How can an antibody cover exposed hydrophobic side chains when charged ones sit right beside them? This site on a rat S100 calcium-binding protein poses that problem: its largely helical surface mixes methionine, leucine and isoleucine with glutamine and glutamate, so a binder must displace water without leaving polar groups stranded.

The target sequence: MAQNLTSTEQEIMELLMILQEFSVKKIDKLDVQEVKRLFREELPNFLKAMDEATKNKILNDKGKEMPFDEIWDMIGRMALEYRKKNSNALKD

The starting antibody Fv: VH: QVQLVQSGAEVKKPGASVKVSCKVSGYSITGLDTHWVRQAPGKGLEWMGGFFPYYDVAIYAQKFQGRVTMTEDTSTDTAYMELSSLRSEDTAVYYCATRDISQKGGAKIDPWGRGTLVTVSS VL: QSALTQPPSASGSPGQSVTISCTGTSSDVRDLRYVSWYQQHPGKAPKLMIYEVSKRPSGVPDRFSGSKSGNTASLTVSGLQAEDEADYYCSSSTPSGSRAVFGTGTKVTVL

In silico complex, binder last:
Amino acid sequence: MAQNLTSTEQEIMELLMILQEFSVKKIDKLDVQEVKRLFREELPNFLKAMDEATKNKILNDKGKEMPFDEIWDMIGRMALEYRKKNSNALKD
Amino acid sequence: QVQLVQSGAEVKKPGASVKVSCKVSGYSITGLDTHWVRQAPGKGLEWMGGFFPYYDVAIYAQKFQGRVTMTEDTSTDTAYMELSSLRSEDTAVYYCATRDISQKGGAKIDPWGRGTLVTVSS
Amino acid sequence: QSALTQPPSASGSPGQSVTISCTGTSSDVRDLRYVSWYQQHPGKAPKLMIYEVSKRPSGVPDRFSGSKSGNTASLTVSGLQAEDEADYYCSSSTPSGSRAVFGTGTKVTVL
């Protein structure tokens, strides 16, 4: 199975491996502090582009564990917001 | 403490395949990421890919995508790298090298096998 | 994927220091947080000398030190000894170690 992954699928698995690297003990989830560290260390430009309301929501979820599917969704939204704010095509 | 024993030197013709083995002792292979790195004579180190047992996935450098397969046999604690459609420029020493999965912060690759010379000649 | 750029050679007299640079393209080595350095003597396998930019594995002398500034990582070998004559490779990896790239290599000569 592993040897049949496309290059795109490998990139997606690599992102999953990065998320898991930030978990101390959890399987397929991170707590809020781990998510903050992930975003600060690996996604600083996306984090900088996030609106303050979204950032504050993350900070207010102290003690919450976020499953990887929630984190995937958040990263996807962040990437689209970054594109909207910084794309030359959108500036026109 | 982790020891890596690689299979012996091989001589191959262009178009053939080679399968290099790397036996792990002193540790379970399921606790290690196994990387494969080659070095052509007089040249530098070239990362080929790795097998990551926690995820049951192999990740390959783009240059080797489609020609390389990395697998493991947990019953014998042995890693394998198979390279197909060999060419003369594939002549190199092939190293297996490991990373302890419990370690964080990138590829801390230690130890390395002694290498397997693969010679591709007509 | 481009190799990291290193000078092809460096040299020093016994007791001196040698510093080796490791520079990526702007897209390959942006954060340089996961840089390792390997020493390779002729006919031998590489040996890990530095990981995570500046950390030493057990058994590596403290005269080997690593640092980074911007898009350049550096290995410094102080108190140069004859046994330090070897090839040195930097490497950069993803945080999980799922990908790595090596530098072009630097031959260090002890004069």
């Amino acid at each position: 199975m592993a040897q049949n992954l496309t290059s795109t699928e490998q990139e997606i698995m690599e992102l999953l491996m990065i998320l898991q690297e930030f978990s101390v003990k959890k399987i397929d989830k991170l707590d809020v502090q781990e998510v903050k560290r992930l975003f600060r260390e690996e996604l600083p430009n996306f984090l900088k582009a996030m609106d303050e309301a979204t950032k504050n929501k993350i900070l207010n979820d102290k003690g919450k564990e976020m499953p990887f599917d929630e984190i995937w969704d958040m990263i996807g939204r962040m990437a689209l917001e970054y594109r909207k704010k910084n794309s030359n095509a959108l500036k026109d | 403490q982790v020891q890596l024993v690689q299979s012996g030197a091989e001589v191959k013709k262009p178009g053939a395949s080679v399968k290099v083995s790397c036996k792990v002792s002193g540790y379970s292979i399921t606790g290690l990421d196994t990387h494969w790195v080659r070095q052509a004579p007089g040249k530098g180190l070239e990362w080929m890919g790795g097998f990551f047992p926690y995820y049951d996935v192999a990740i390959y450098a783009q240059k080797f995508q489609g020609r390389v397969t990395m697998t493991e046999d947990t019953s014998t604690d042995t890693a394998y790298m198979e390279l197909s459609s060999l060419r003369s420029e594939d002549t190199a020493v092939y190293y297996c090298a490991t990373r302890d999965i419990s370690q964080k912060g990138g590829a801390k690759i230690d130890p390395w096998g002694r290498g397997t010379l693969v010679t591709v000649s007509s | 994927q481009s190799a990291l750029t290193q000078p092809p050679s460096a040299s020093g007299s016994p007791g001196q220091s040698v510093t080796i640079s490791c520079t990526g393209t702007s897209s390959d080595v942006r954060d340089l947080r996961y840089v390792s350095w390997y020493q390779q003597h002729p006919g031998k396998a590489p040996k890990l000398m530095i990981y995570e930019v500046s950390k030493r594995p057990s058994g590596v002398p403290d005269r080997f030190s690593g640092s980074k500034s911007g898009n350049t990582a550096s290995l410094t070998v102080s108190g140069l000894q004859a046994e330090d004559e070897a090839d040195y490779y930097c490497s950069s990896s993803t945080p999980s170690g799922s990908r790595a790239v090596f530098g072009t290599g630097t031959k260090v000569t002890v004069l």

All structures and outcomes here come from computation, not from experiment. Residues are numbered sequentially along each chain, not by an antibody scheme. Binder residues are marked heavy or light, and each variant is compared with the baseline, the best design so far.

Heavy Tyr55, in CDR-H2, lies against target Met13, Met17 and Gln20. How would heavy Y55K change the interaction? It is predicted to weaken it, so the tyrosine stays. The variant has no reliable bound model from which to read new contacts. A likely reason for the loss is that a flexible, charged lysine cannot cover the methionines as a broad aromatic ring does.

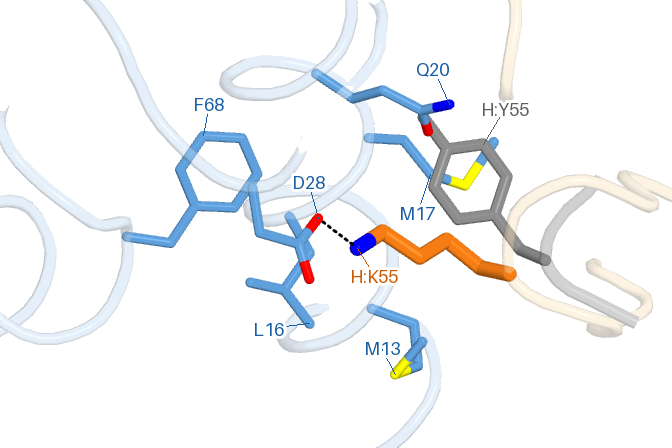
Heavy Y55K near target Met13, Met17 and Gln20, with the old side chain gray, the new one orange and target residues blue. Only one of the repeated predictions is pictured each time, with dashes for its possible hydrogen bonds; some don't hold up in repeat predictions, and the text doesn't count them.

Light Ser98, in CDR-L3, hydrogen-bonds to target Glu14 and nestles against both Glu14 and Met17. What effect does light S98N have on affinity? Predicted affinity decreases, and the baseline stands. The binder's placement becomes uncertain, so any explanation is tentative. Asparagine can also donate a hydrogen bond, but its larger amide may fit poorly with the loop as it currently sits.

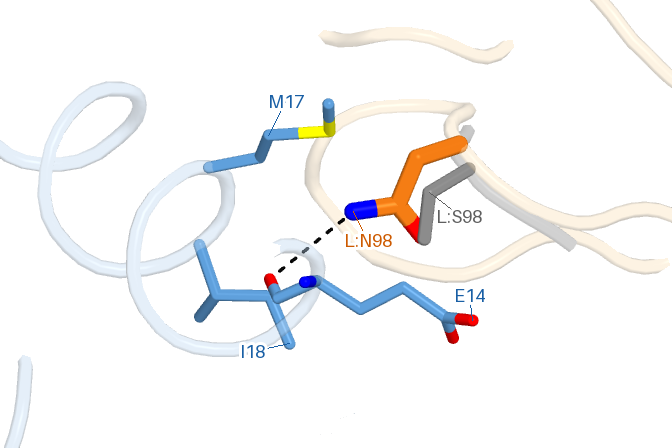
Light S98N beside target Glu14, Met17 and Ile18.

Heavy Ile59, in CDR-H2, rests on target Gln10 and Glu14, while light Tyr34, in CDR-L1, only grazes target Glu41 and Glu42. Are heavy I59V and light Y34K a gain-of-affinity pair? No, they reduce computed affinity, and neither is kept. No dependable binding geometry emerges. Shortening the isoleucine may loosen the packing, or removing the tyrosine may unsettle the neighboring loops, but the paired mutations cannot be judged separately.

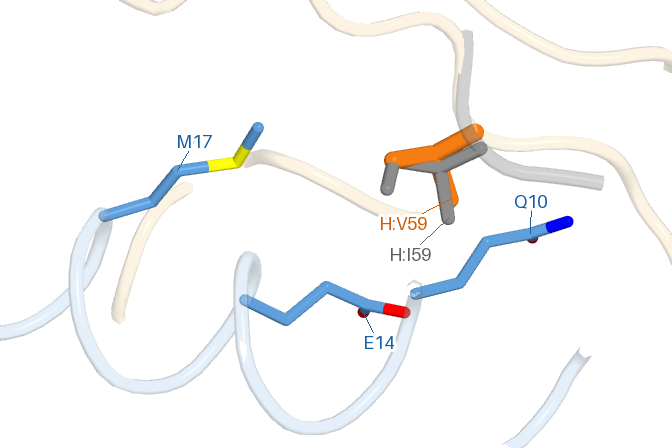
Heavy I59V with target Gln10, Glu14 and Met17.

In CDR-L1, light Asp31 has no lasting contact with the target, and light Arg33 forms a salt bridge with target Glu42. What happens to binding with light D31Y and R33K? It is expected to stay put, and the baseline is unchanged. The lysine keeps the salt bridge, the tyrosine finds no steady partner, and light Pro95 loses its contact with Glu42. Conserving the positive charge probably preserves what matters here.

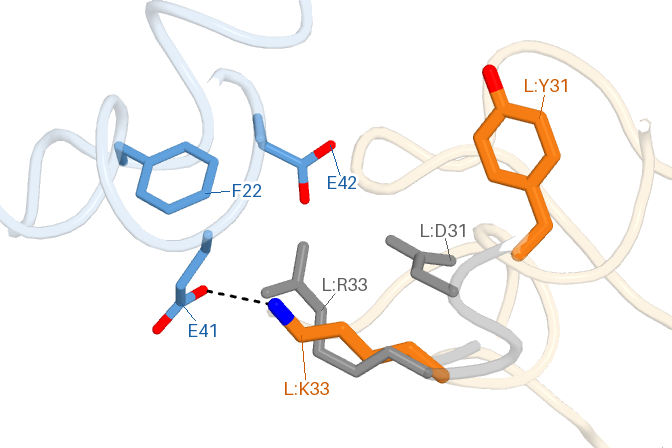
Light D31Y and R33K near target Phe22, Glu41 and Glu42.

Heavy Gly105, in CDR-H3, hydrogen-bonds through its backbone to target Glu21. Does the heavy G105K variant still hold onto the target as well as before? Yes, about as well in the prediction, though it is not adopted. The hydrogen bond disappears and the lysine merely brushes Glu21. That bond may contribute little, or a loose attraction between opposite charges may offset its loss.

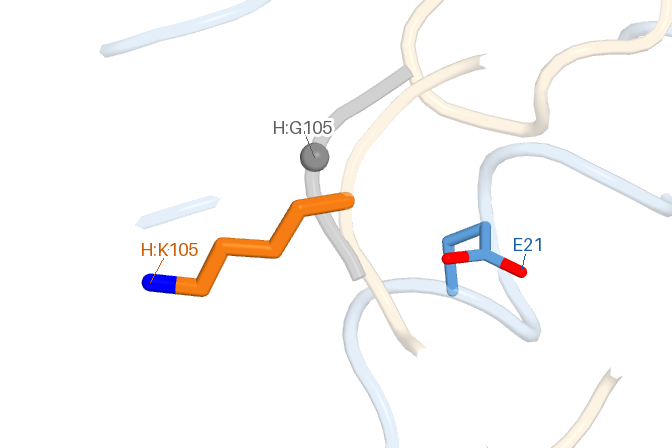
Heavy G105K next to target Glu21.

Light Arg33 still pairs with target Glu42 in the baseline. Will light R33K alone let the binder engage the target more strongly? No, modelled binding is about as strong, and arginine remains. Lysine retains the salt bridge and adds a hydrogen bond to the backbone of target Glu41. Either cation seems to serve, and the extra bond may do little more than replace one with water.

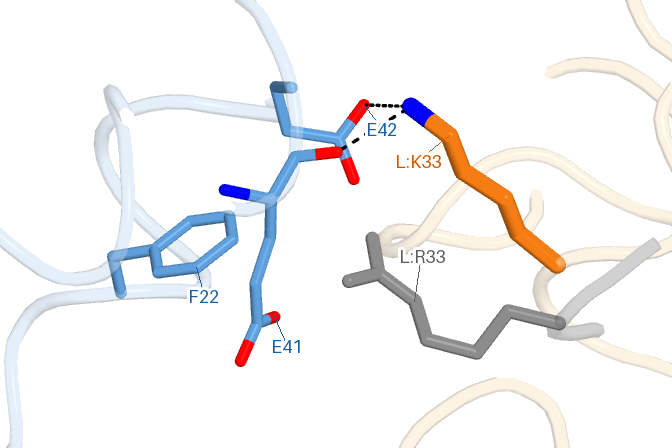
Light R33K with target Phe22, Glu41 and Glu42.

Heavy Val57, in CDR-H2, sits against target Met13. How would heavy V57L alter the interaction? It is predicted to leave its strength much the same, so valine is retained. Leucine contacts target Leu5 instead of Met13, and heavy Ile59 now reaches target Met17. This looks like an exchange of comparable hydrophobic contacts with no net benefit.

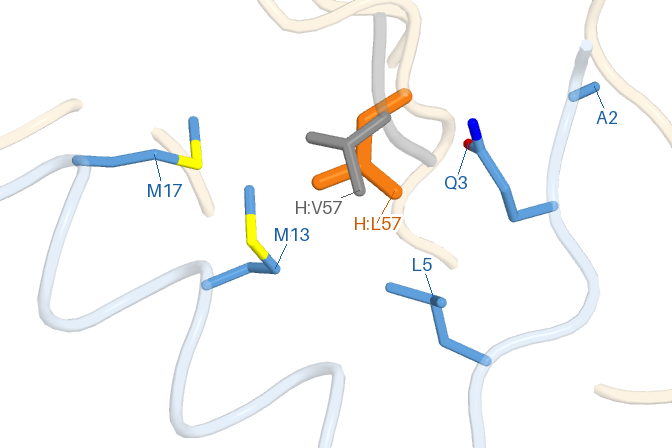
Heavy V57L among target Leu5, Met13 and Met17.

Heavy Tyr54, in CDR-H2, leans on target Gln20, and heavy Lys104, in CDR-H3, lies along target Glu21. How do heavy Y54N and K104Q affect affinity? They have no discernible effect on computed affinity and are left behind. The asparagine makes no persistent contact, while the glutamine hydrogen-bonds to the backbone of Glu21. Both positions may be tolerant, or a loss at one may cancel a gain at the other.

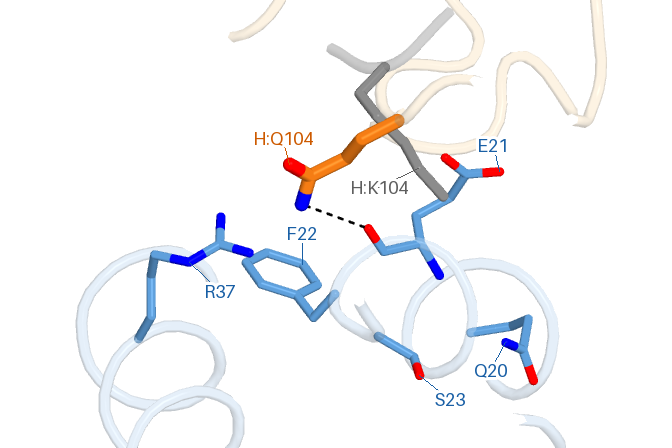
Heavy K104Q near target Gln20, Glu21 and Phe22.

In CDR-H2, heavy Phe52 covers target Met17 and heavy Val57 touches target Met13. Do heavy F52L and V57L together bring a gain in affinity? No, predicted affinity falls, and the baseline holds. The complex cannot be modelled with confidence. Because V57L alone is neutral, suspicion falls on F52L: leucine is hydrophobic too, but lacks the flat aromatic face that suits a methionine's polarizable sulfur.

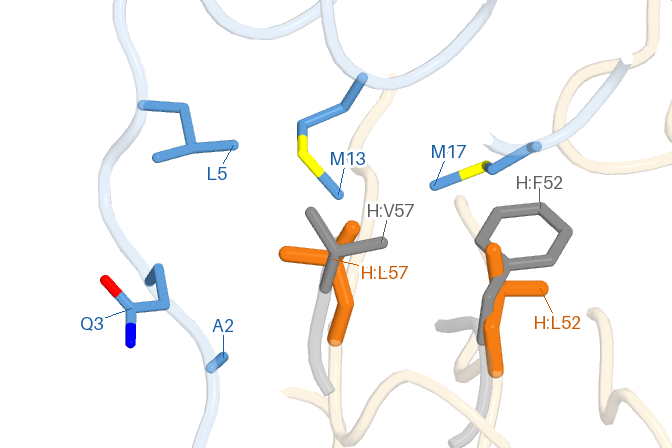
Heavy F52L and V57L with target Leu5, Met13 and Met17.

Heavy Ala58, in CDR-H2, makes only glancing contact with target Ala2 and Gln10. What happens to binding in the heavy A58G variant? It is predicted to hold steady, and alanine stays. Glycine still skims Gln10. The alanine methyl group apparently buries too little surface for its removal to matter.

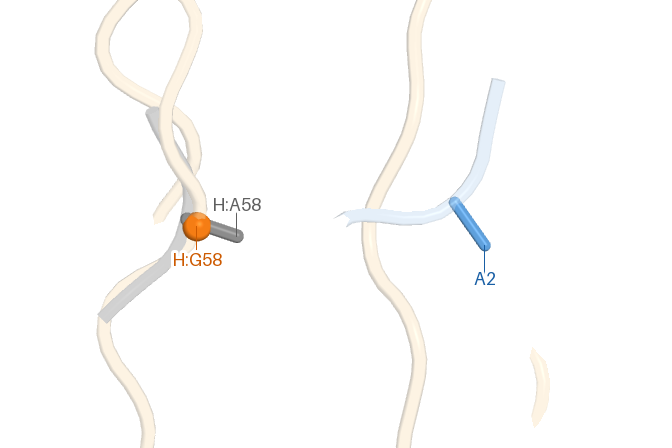
Heavy A58G beside target Ala2.

In CDR-L3, light Thr94 has no stable target contact, and light Pro95 presses against target Ile18 and Glu42. Does a variant with light T94R and P95S hold on as well as before? Yes, and even better by prediction, so it becomes the baseline. The arginine forms salt bridges with target Glu11 and Glu14, and the serine settles against target Glu21. Light Arg99 also gains a bridge to Glu11, and heavy Tyr55 reaches target Leu16. In exchange, heavy Gly105 loses its bond to Glu21, and light Ser98 its packing against Glu14 and Met17. A new cation among glutamates plausibly helps, as might freeing the loop from proline, but neither mutation is tested alone.

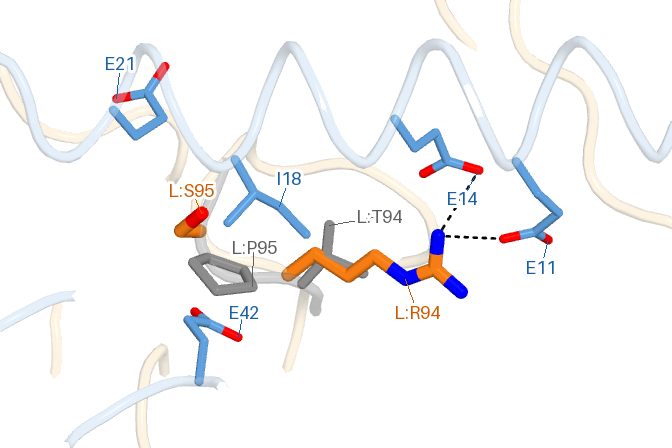
Light T94R and P95S with target Glu11, Glu14, Ile18, Glu21 and Glu42.

In this altered loop, light Ser98 keeps just its hydrogen bond to target Glu14. Will light S98N let the binder engage more strongly here? Yes, modelled binding is stronger, and the mutation is carried forward. Asparagine maintains the bond to Glu14. Light Arg94 gains contact with target Ile18 and a salt bridge to target Glu21, and heavy Val57 meets target Gln10. Heavy Arg99 and Gly106 let go of Glu21, and heavy Tyr60 of Gln10. Since the same mutation is unfavorable in the starting design, the changes at light 94 and 95 probably give the amide room to fit.

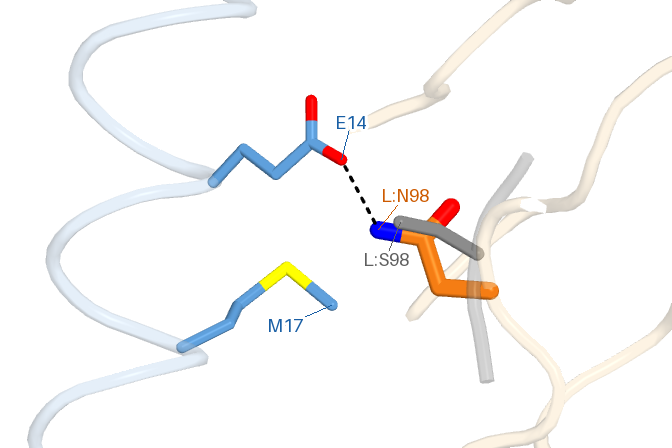
Light S98N alongside target Glu14 and Met17.

Heavy Asp56, in CDR-H2, scarcely reaches target Met1 and Ala2. How would heavy D56P change the interaction? It is predicted to strengthen it, and proline joins the baseline. Its ring fits against Ala2 at the target's N-terminus. A nonpolar ring likely suits that methyl group better than a carboxylate does, and proline may also steady the loop by restricting its backbone.

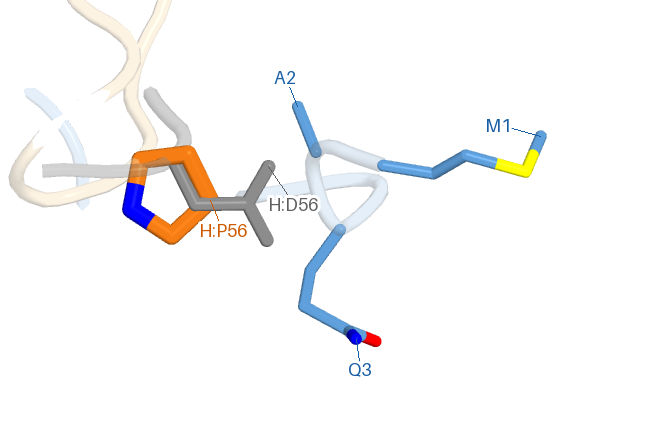
Heavy D56P near target Met1, Ala2 and Gln3.

Heavy Ala58 lightly touches target Gln10, while heavy Ile59 lies across Gln10 and Glu14. What is the effect of heavy A58L with I59N on affinity? Computed affinity drops sharply, and both are discarded. Leucine contacts target Gln3 and asparagine hydrogen-bonds to Glu14. Heavy Val57 trades target Leu5 for Met17, heavy Gln65 loses its bond to Gln10, and light Asn98 comes off Met17. A polar bond may be a poor replacement for isoleucine's packing, although the bulky leucine could also be displacing the loop.

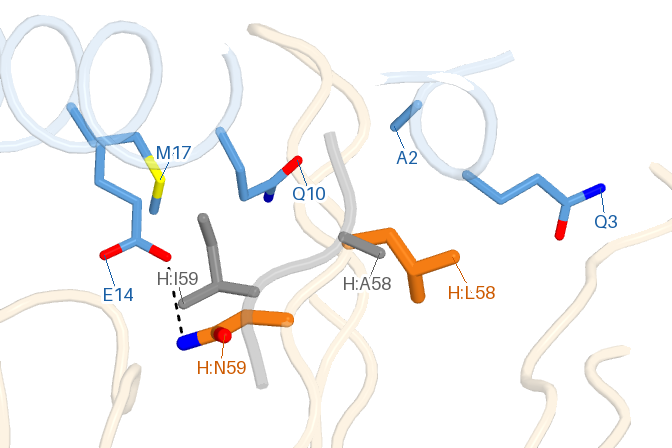
Heavy A58L and I59N with target Gln3, Gln10, Glu14 and Met17.

Heavy Phe52 sits on target Met17, which light Ser96, in CDR-L3, only just reaches. Is heavy F52N with light S96Y a gain-of-affinity combination? No, it greatly reduces predicted affinity and is not kept. The binder shifts on the target: the asparagine hardly meets Met17, and the tyrosine lies against target Glu21 and Phe22. Light Arg30 picks up target Glu41, but light Arg94 loses its bridges to Glu21 and Glu42, and light Ser95 leaves Glu21. Uncovering the methionine, crowding CDR-L3, or both could be responsible.

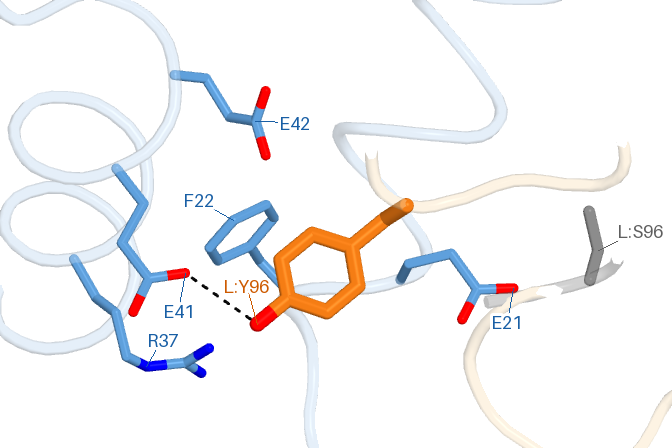
Light S96Y near target Glu21, Phe22 and Glu42, with the old binder superimposed on the new pose.

Heavy Tyr54 now grazes target Ile27 and Asp28. Light Arg94 lies along target Ile18 and Glu21 and forms salt bridges with Glu21 and Glu42. What happens to binding with heavy Y54K and light R94M? It is predicted to fall steeply, so the baseline stands. The lysine only skims target Gln20, and the methionine has no steady partner. Heavy Tyr60 regains its backbone bond to target Gln10, but light Ser95 parts from Glu21, light Asn98 loses its bond to Glu14, and heavy Val57 leaves target Leu5. Losing the arginine's charge is the likelier cause, since an earlier variant tolerates replacing heavy Tyr54, though this pair does not isolate it.

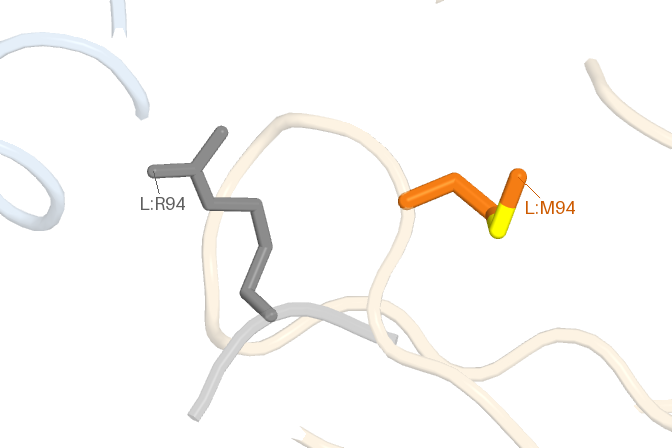
Light R94M, with the old binder superimposed on the new pose and no target residue near enough to draw.

The best design carries light T94R, P95S and S98N together with heavy D56P. It is predicted to bind far better than the starting antibody, and its interface is modelled with confidence.

Its sequence: VH: QVQLVQSGAEVKKPGASVKVSCKVSGYSITGLDTHWVRQAPGKGLEWMGGFFPYYPVAIYAQKFQGRVTMTEDTSTDTAYMELSSLRSEDTAVYYCATRDISQKGGAKIDPWGRGTLVTVSS VL: QSALTQPPSASGSPGQSVTISCTGTSSDVRDLRYVSWYQQHPGKAPKLMIYEVSKRPSGVPDRFSGSKSGNTASLTVSGLQAEDEADYYCSSSRSSGNRAVFGTGTKVTVL

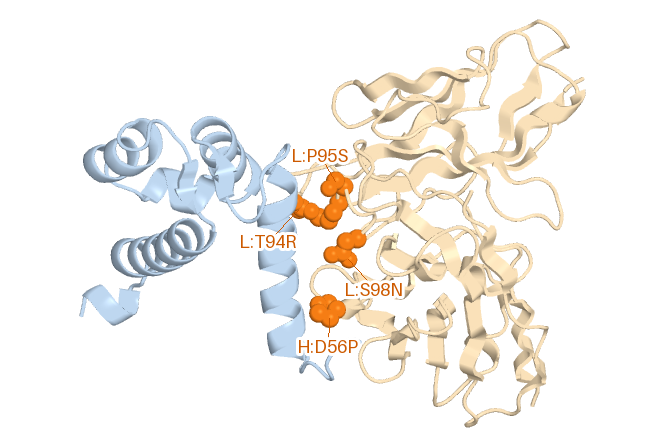
The whole final complex, with the target pale blue, the binder pale orange and side chains that differ from the start as orange spheres.

For this target, the predictions favor nonpolar cover from CDR-H2: aromatic rings at heavy 52 and 55 over the patch formed by target Met13, Leu16 and Met17, proline at heavy 56 against Ala2, valine or leucine at heavy 57, and isoleucine at heavy 59 across Gln10 and Glu14. Facing the glutamates, they favor a positive, polar CDR-L3. Light Arg94 pairs with target Glu21 and Glu42, light Ser95 hydrogen-bonds to Glu21, and light Asn98 and Arg99 engage Glu14. The asparagine is favored only once light 94 and 95 have changed.

The predictions argue against stripping the aromatic rings from the methionines and, on the evidence of paired mutations, against a shorter or polar residue at heavy 59, an uncharged one at light 94, or added bulk at heavy 58 or light 96. Positive charge is not favored everywhere on this acidic site: it appears useful where it can reach a carboxylate without sacrificing hydrophobic packing.